The target is a winged helix DNA-binding protein from Acidobacteriota. Its site combines helical surfaces bearing exposed tyrosines with neighboring loops, one of them rich in arginine.

Target sequence: MPKKTLDPLPSAAFQILLALVDGDSHGYAIMRHVAEQTAGRMRLGPGTLYSSIQSLLEAGLIEEMERESEERRRFYRLTSAGRRCVRDEIERLEELVRVARSKKRLLEGEYV

The starting design is a 74-residue minibinder: MKLEEIKKEARKEFKKLFKGSKKGKNYEEILIDLLEALEEEDVDEIEEDLLYFKDELDKKFRKFLISVLKKAKQ

Predicted starting complex, target first:
């Protein structure tokens, strides 16, 4: 059965995946990490965070790690598909920035 | 009250208050994550995060989480 994919990748999902590049983590820590890595521009609330985590799990981009008991918090890590997804998104963003910069010079060229 | 007692009481009360809830599994994950964060984070910071996002959570569940944090401050 093919795994669910997120297309296009929502901004919240990308930030969660990025946070997990730094290491396996749990929900509250991911929330704090996303706020830090975006300099406060994105703050994920608990509802949005956990629904996003569920979508990522269903898409096969992250997986839940084994835990010692059901009373312990769940840790998540990137899958191989998740790592590829992050790389592909970085490449897409780099190309967009490159194109935008070339047009910025044209916009500025008329100023005297 | 010791933190482990607060955690056990909170889980017991959660089951009573939210038995059969459609969102019960996600709420339980939020609760567990919050209870363990109390071991590592400033309770005031956790409360501020919770209040900042007041509209994302059901009012009953938000009030429950706040009550747990108040016990942890004592």
């Amino acid at each position: 059965m093919p795994k669910k994919t997120l297309d296009p990748l929502p901004s919240a999902a990308f930030q969660i995946l990025l946070a997990l590049v730094d290491g396996d983590s749990h929900g509250y820590a991911i929330m704090r990490h996303v706020a830090e890595q975006t300099a406060g521009r994105m703050r994920l609330g608990p509802g949005t965070l956990y629904s996003s985590i569920q979508s990522l799990l269903e898409a096969g981009l992250i997986e839940e790690m084994e835990r010692e008991s059901e009373e312990r918090r769940r840790f998540y890590r990137l899958t191989s598909a998740g790592r590829r997804c992050v790389r592909d998104e970085i490449e897409r963003l780099e190309e967009l920035v490159r194109v935008a910069r070339s047009k910025k010079r044209l916009l500025e060229g008329e100023y005297v | 009250m010791k933190l482990e007692e607060i955690k056990k009481e909170a889980r017991k009360e959660f089951k009573k208050l939210f038995k059969g809830s459609k969102k019960g599994k996600n709420y339980e994950e939020i609760l567990i994550d919050l209870l363990e964060a109390l071991e590592e984070e400033d309770v005031d910071e956790i409360e501020e995060d919770l209040l900042y996002f007041k509209d994302e959570l059901d009012k009953k569940f938000r009030k429950f989480l706040i009550s747990v944090l108040k016990k942890a401050k004592q």

The binder's second helix runs past the target's Tyr28, Tyr50, Arg72 and Arg73, while its third meets the stretch around Arg43 and Pro46. All structures and outcomes here come from structure prediction, and no binding was measured. Each mutant carries substitutions in the binder and is compared with the parent, the best design so far.

The first mutant changes aspartate 33 to threonine, glutamate 36 to glutamine and glutamate 41 to aspartate. Asp33 hydrogen-bonds to the target's His26, Tyr50 and Gly27–Tyr28 backbone, while the glutamates pair with target arginines. The calculation disfavors the set and finds no reliable placement for the binder, so the responsible substitution cannot be identified.

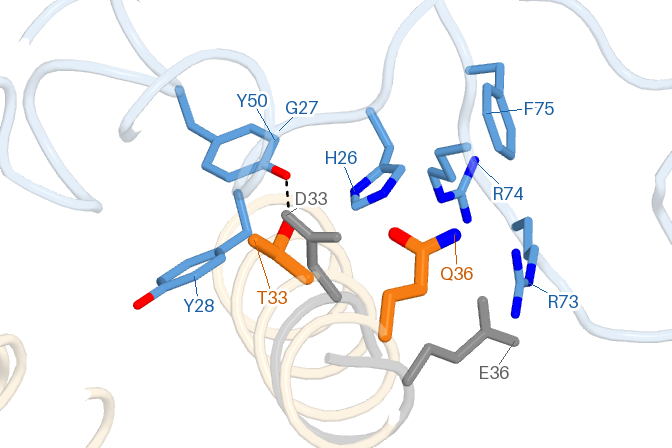
Aspartate 33 to threonine and glutamate 36 to glutamine near target Tyr28, Tyr50 and Arg73, with old side chains gray, new ones orange and target residues blue. Here and below, any dashes link polar atoms that lie close in one sampled model; some don't hold up in repeat predictions, and the text doesn't count them.

Asparagine 26 to glutamine alters a residue with no stable target contact. This mutant is favored and becomes the parent. Gln26 rests against the target's Tyr50, probably because an extra methylene brings the ring within reach.

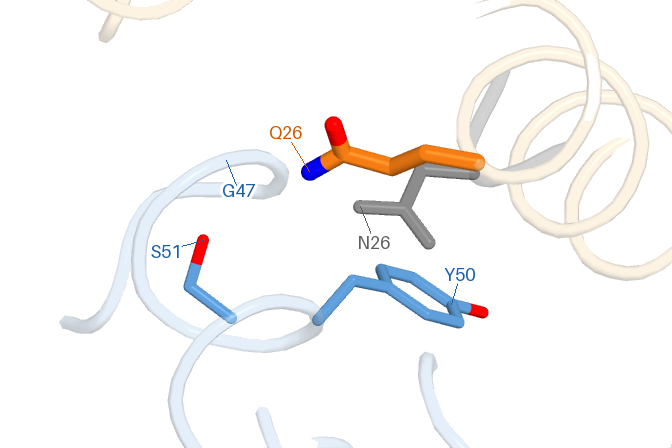
Asparagine 26 to glutamine, with target Gly47, Tyr50 and Ser51.

Glutamate 29 to aspartate shortens a side chain that touches the target's Tyr50 and forms a salt bridge with Arg74. The calculation is essentially indifferent, and the parent stays. Both interactions survive, suggesting that either acid has enough reach.

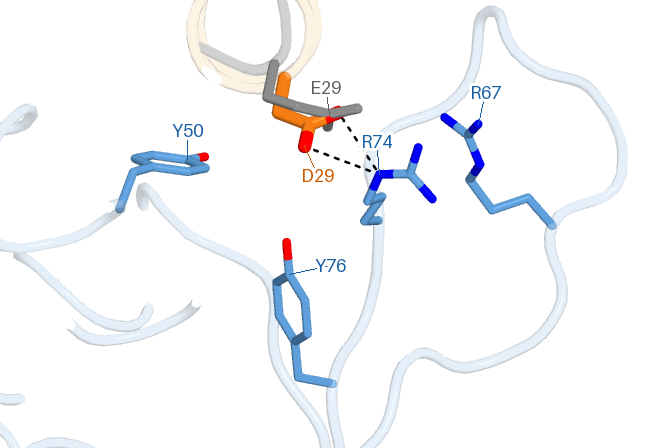
Glutamate 29 to aspartate, with target Tyr50 and Arg74.

Glutamine 26 to valine, aspartate 33 to phenylalanine and leucine 50 to histidine come together. The old residues respectively touch the target's Tyr50, hydrogen-bond around Gly27 and graze Pro46. The mutant is strongly disfavored, and its placement is unresolved. Phenylalanine cannot reproduce the carboxylate's hydrogen bonds, a plausible but unisolated cause.

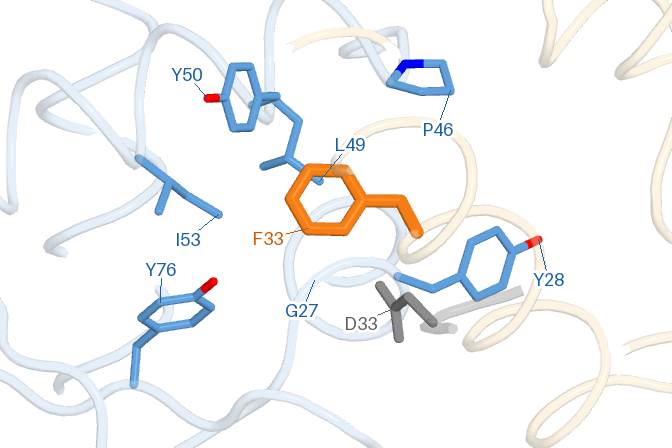
Aspartate 33 to phenylalanine, with target Gly27, Tyr28 and Tyr50.

Isoleucine 32 to tryptophan enlarges a residue lying against the target's Arg72. The result is about level with the parent, which is retained. Trp32 instead touches the target's Glu71 and hydrogen-bonds to the Glu70 backbone, apparently trading one hold on the loop for another.

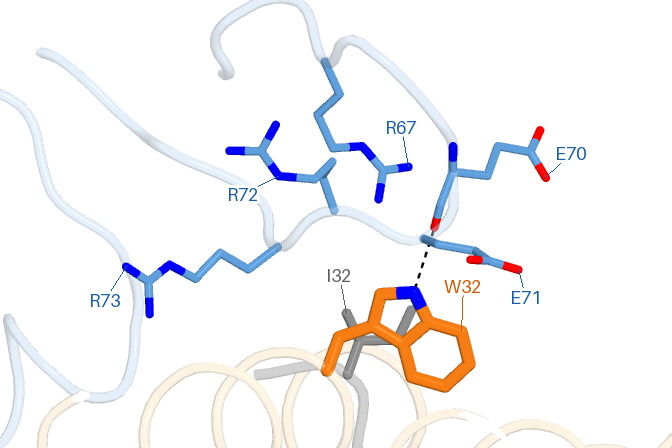
Isoleucine 32 to tryptophan, with target Glu70, Glu71 and Arg72.

Aspartate 33 to glutamate lengthens the acid that bonds to the target's His26, Tyr50, Arg73 and Gly27–Tyr28 backbone. The calculation favors it, making it the parent. Glu33 keeps the histidine and backbone bonds and packs against His26, but releases Tyr50 and Arg73. Binder Ile30 moves from target Tyr50 to Pro46, and binder Asp49 settles against Tyr28, so the benefit may reflect seating in this particular context.

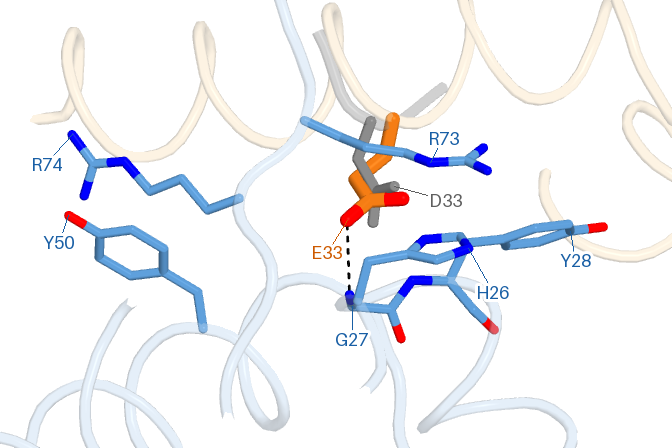
Aspartate 33 to glutamate, with target His26, Gly27 and Tyr28.

Isoleucine 46 to alanine trims a residue that only brushes the target's Tyr28. It is disfavored. Ala46 makes no lasting contact, and binder Ala37 and Asp49 lose, respectively, packing and a hydrogen bond with that tyrosine. The isoleucine's bulk probably supports these neighbors.

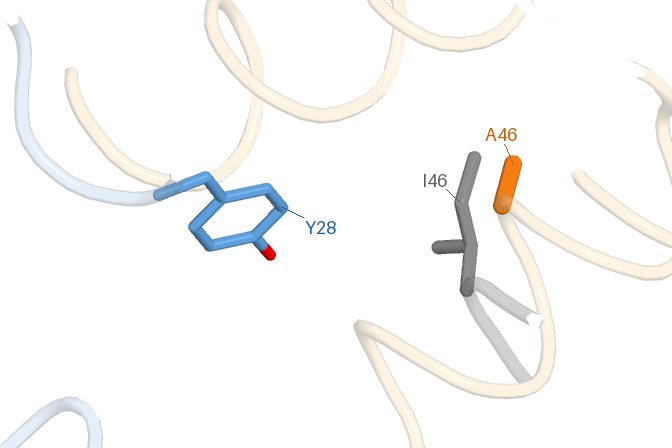
Isoleucine 46 to alanine, with target Tyr28.

The next mutant combines isoleucine 32 to arginine, glutamate 40 to aspartate and tyrosine 52 to methionine. The originals contact the target's Arg72 and Arg73, Arg73 alone, and Arg43, respectively. The calculation strongly disfavors it. Asp40 and Met52 keep their partners, whereas Arg32 sits near the target's Arg67 and Arg74, making charge repulsion a likely contributor.

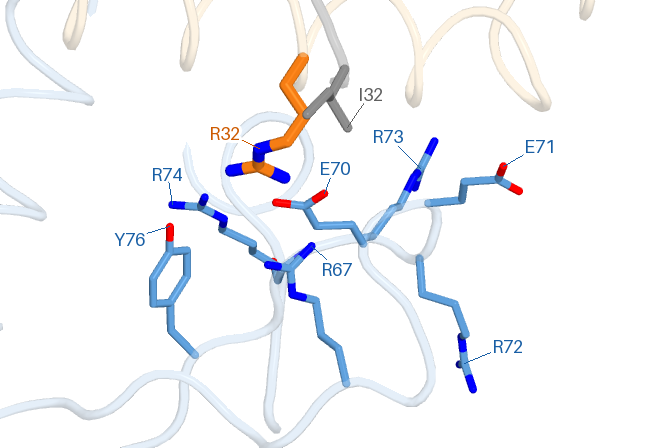
Isoleucine 32 to arginine, with target Arg67, Arg72, Arg73 and Arg74.

Isoleucine 30 to methionine changes a residue packed against the target's Pro46. Neither version is clearly preferred, and the parent stands. Met30 makes the same contact, consistent with one hydrophobic chain standing in for another.

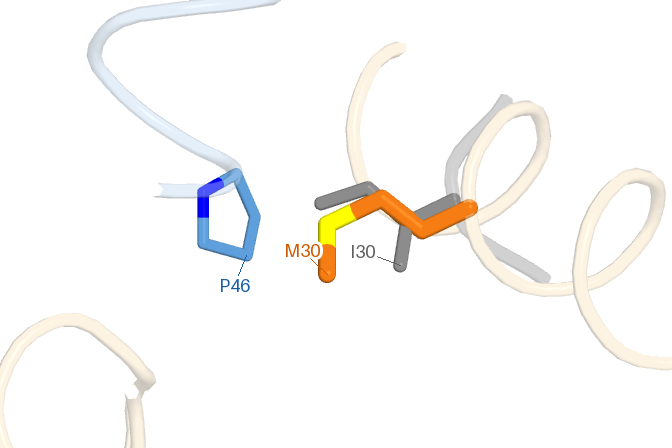
Isoleucine 30 to methionine, with target Pro46.

Glutamate 33 to aspartate, glutamate 36 to glutamine and tyrosine 52 to leucine affect contacts with the target's His26–Tyr28 segment, Arg72–Arg73 pair and Arg43. This combination is heavily disfavored. Asp33 retains only a touch on Gly27, Gln36 forms no salt bridges, and Leu52 scarcely reaches Arg43. The penalty may reflect all three regions loosening together.

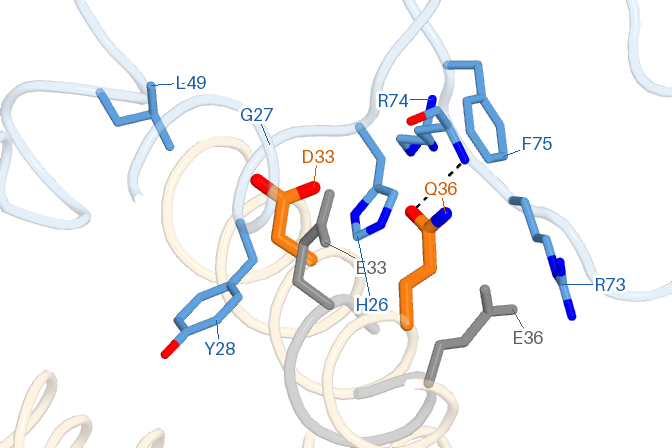
Glutamate 33 to aspartate and glutamate 36 to glutamine, with target His26, Gly27 and Arg73.

Glutamate 36 to leucine, made alone, replaces an acid that packs and forms salt bridges with the target's Arg72 and Arg73. It is strongly disfavored by the calculation. Leu36 still touches both, but the salt bridges vanish, and binder Arg11 and Ile32 lose their hold on the loop. Leucine seems to offer too little in exchange for the charge.

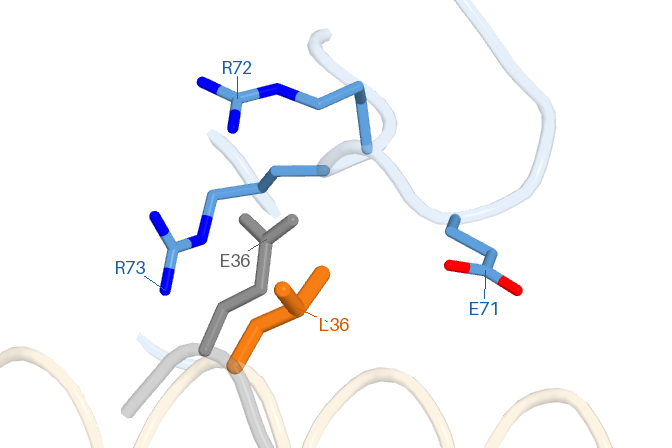
Glutamate 36 to leucine, with target Arg72 and Arg73.

Glutamate 45 to aspartate shortens a salt-bridge partner of the target's Arg32. The calculation registers little difference, so the parent is kept. Asp45 loses the bridge and merely grazes target Tyr28, implying that this ion pair is dispensable.

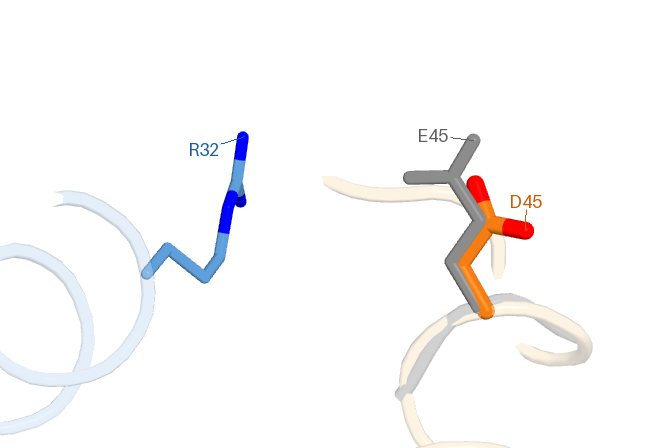
Glutamate 45 to aspartate, with target Arg32.

Glutamine 26 to tyrosine, glutamate 33 to aspartate and glutamate 41 to threonine alter residues meeting the target's Tyr50, His26–Tyr28 segment and Arg32. The calculation disfavors them by a wide margin. Tyr26 still touches Tyr50, Asp33 exchanges the Gly27 hydrogen bond for one to Tyr50, and Thr41 leaves Arg32 for Tyr28. The lost salt bridge may matter, but the contacts do not explain so large a penalty.

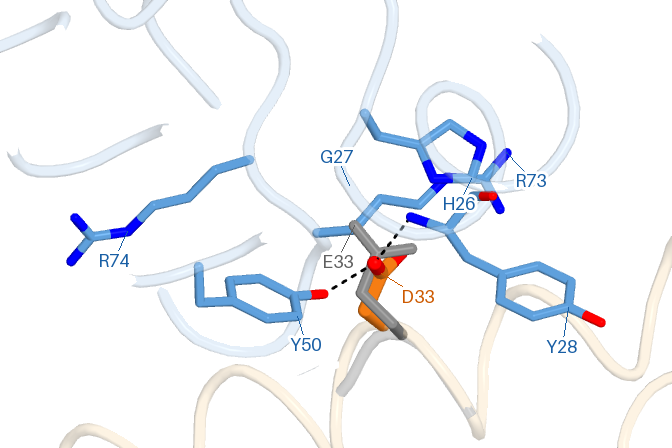
Glutamate 33 to aspartate, with target His26, Gly27, Tyr28 and Tyr50.

Another mutant joins isoleucine 30 to methionine, glutamate 33 to aspartate and leucine 34 to isoleucine. The first two positions contact the target's Pro46 and His26–Tyr28 segment, while the third has no regular partner. It is favored and replaces the parent. Met30 now spans the target's Tyr28, Met31, Pro46 and Tyr50, Ile34 reaches Tyr28, and Asp33 bonds to Tyr50 and the Gly27–Tyr28 backbone. Since methionine alone was neutral, the broader packing probably depends on its new neighbors.

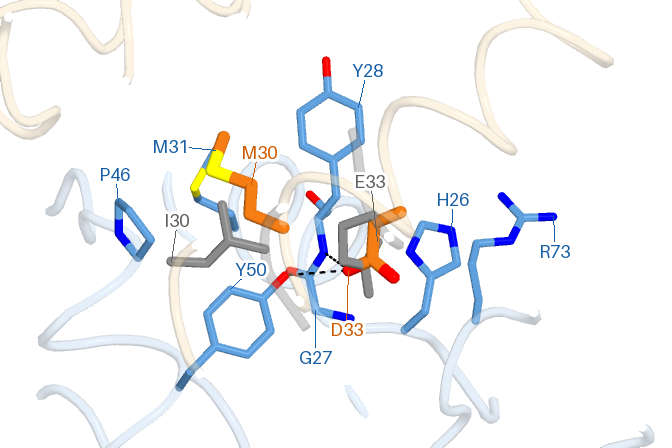
Isoleucine 30 to methionine and glutamate 33 to aspartate, with target Tyr28, Met31, Pro46 and Tyr50.

Glutamate 36 to valine, aspartate 49 to asparagine and glutamate 56 to methionine remove acids that contact the target's Arg72–Arg73 pair, Tyr28 and Arg32, and Arg43–Gly45 stretch, respectively. The set is disfavored. Val36 and Asn49 keep some packing without salt bridges, and Met56 touches only Arg43. Uncompensated loss of charge pairing is one possible explanation.

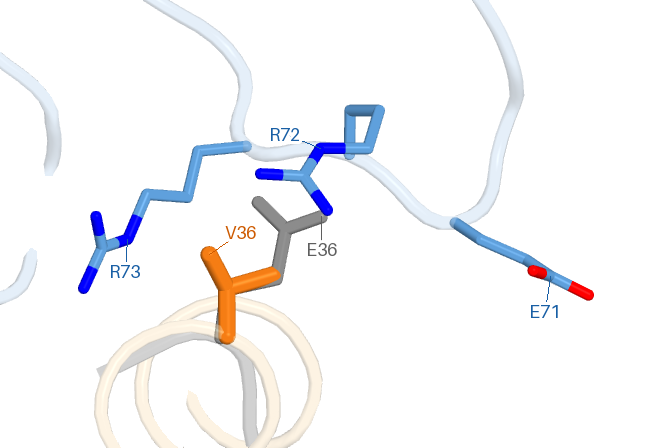
Glutamate 36 to valine, with target Arg72 and Arg73.

Glutamate 39 to tyrosine, tyrosine 52 to leucine and phenylalanine 61 to valine are tried together. Glu39 skims the target's Arg72, Tyr52 packs and hydrogen-bonds with Arg43, and Phe61 has no persistent target contact. The mutant is sharply disfavored. The binder shifts, Leu52 hardly meets Arg43, and neither Tyr39 nor Val61 finds a steady partner. Losing the tyrosine could be responsible, as could altered packing within the binder.

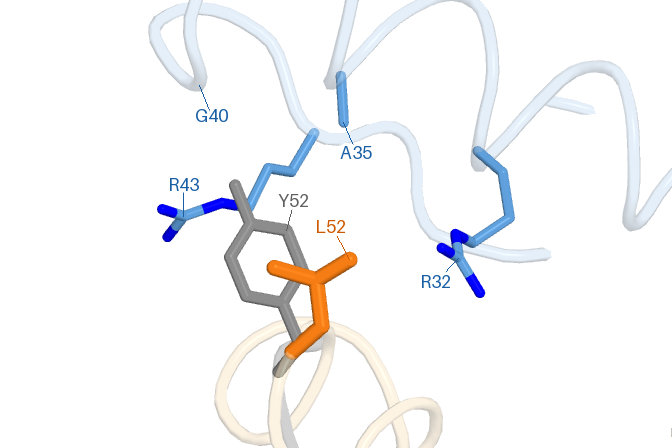
Tyrosine 52 to leucine, with target Arg32, Ala35 and Arg43.

Glutamate 36 to phenylalanine and glutamate 39 to leucine replace the acid paired with the target's Arg72 and Arg73 and the one skimming Arg72. The calculation favors this pair, and it is carried forward. Phe36 lies against both arginines, while Leu39 has no stable contact. An aromatic face may offer cation–π interactions that leucine and valine at position 36 cannot, although neither substitution is tested alone.

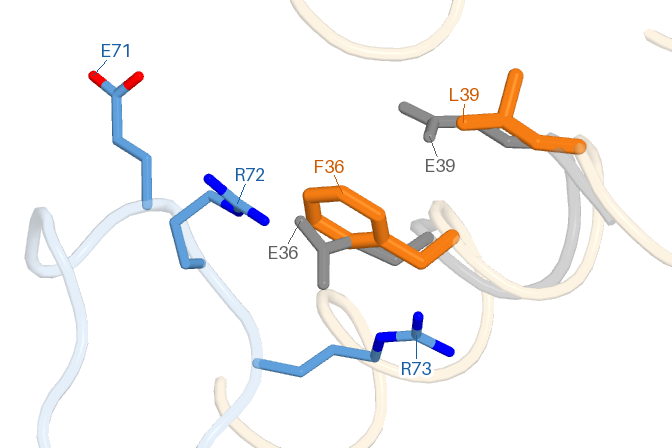
Glutamate 36 to phenylalanine and glutamate 39 to leucine, with target Arg72 and Arg73.

This mutant is the best overall, greatly favored over the start and with a confidently predicted interface. It carries Gln26, Met30, Ile34, Phe36 and Leu39, with position 33 restored to aspartate.

Final sequence: MKLEEIKKEARKEFKKLFKGSKKGKQYEEMLIDILFALLEEDVDEIEEDLLYFKDELDKKFRKFLISVLKKAKQ

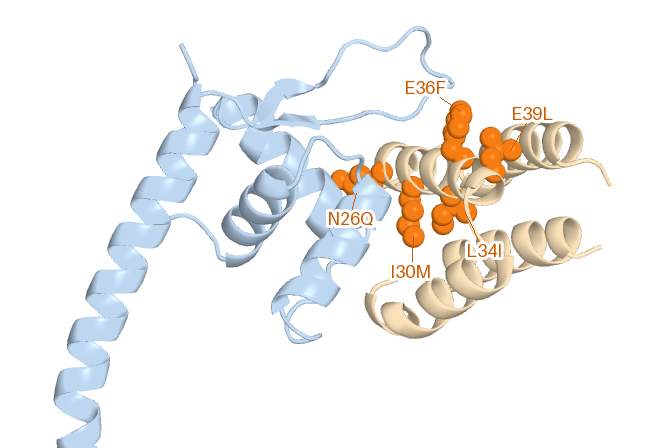
The final complex, with the target pale blue, the binder pale orange and side chains that differ from the start as orange spheres.

The predictions favor a binder that places an acid at position 33 against the target's Gly27–Tyr28 backbone, its preferred length depending on its neighbors. Around it, they favor hydrophobic packing on target Tyr28 and Pro46 from binder Met30 and Ile34, supported by Ile46, with Gln26 reaching target Tyr50. The arginine-rich loop suits acids at binder positions 29 and 40, and glutamate or, alongside Leu39, phenylalanine at 36. The best design also keeps Glu41 and Asp49 opposite target Arg32, and Tyr52 against Arg43. The clearest choices to avoid are leucine at 36 and alanine at 46. On evidence from combined substitutions only, the predictions also discourage a positive charge at 32, an uncharged residue at 33 and an aliphatic replacement for Tyr52.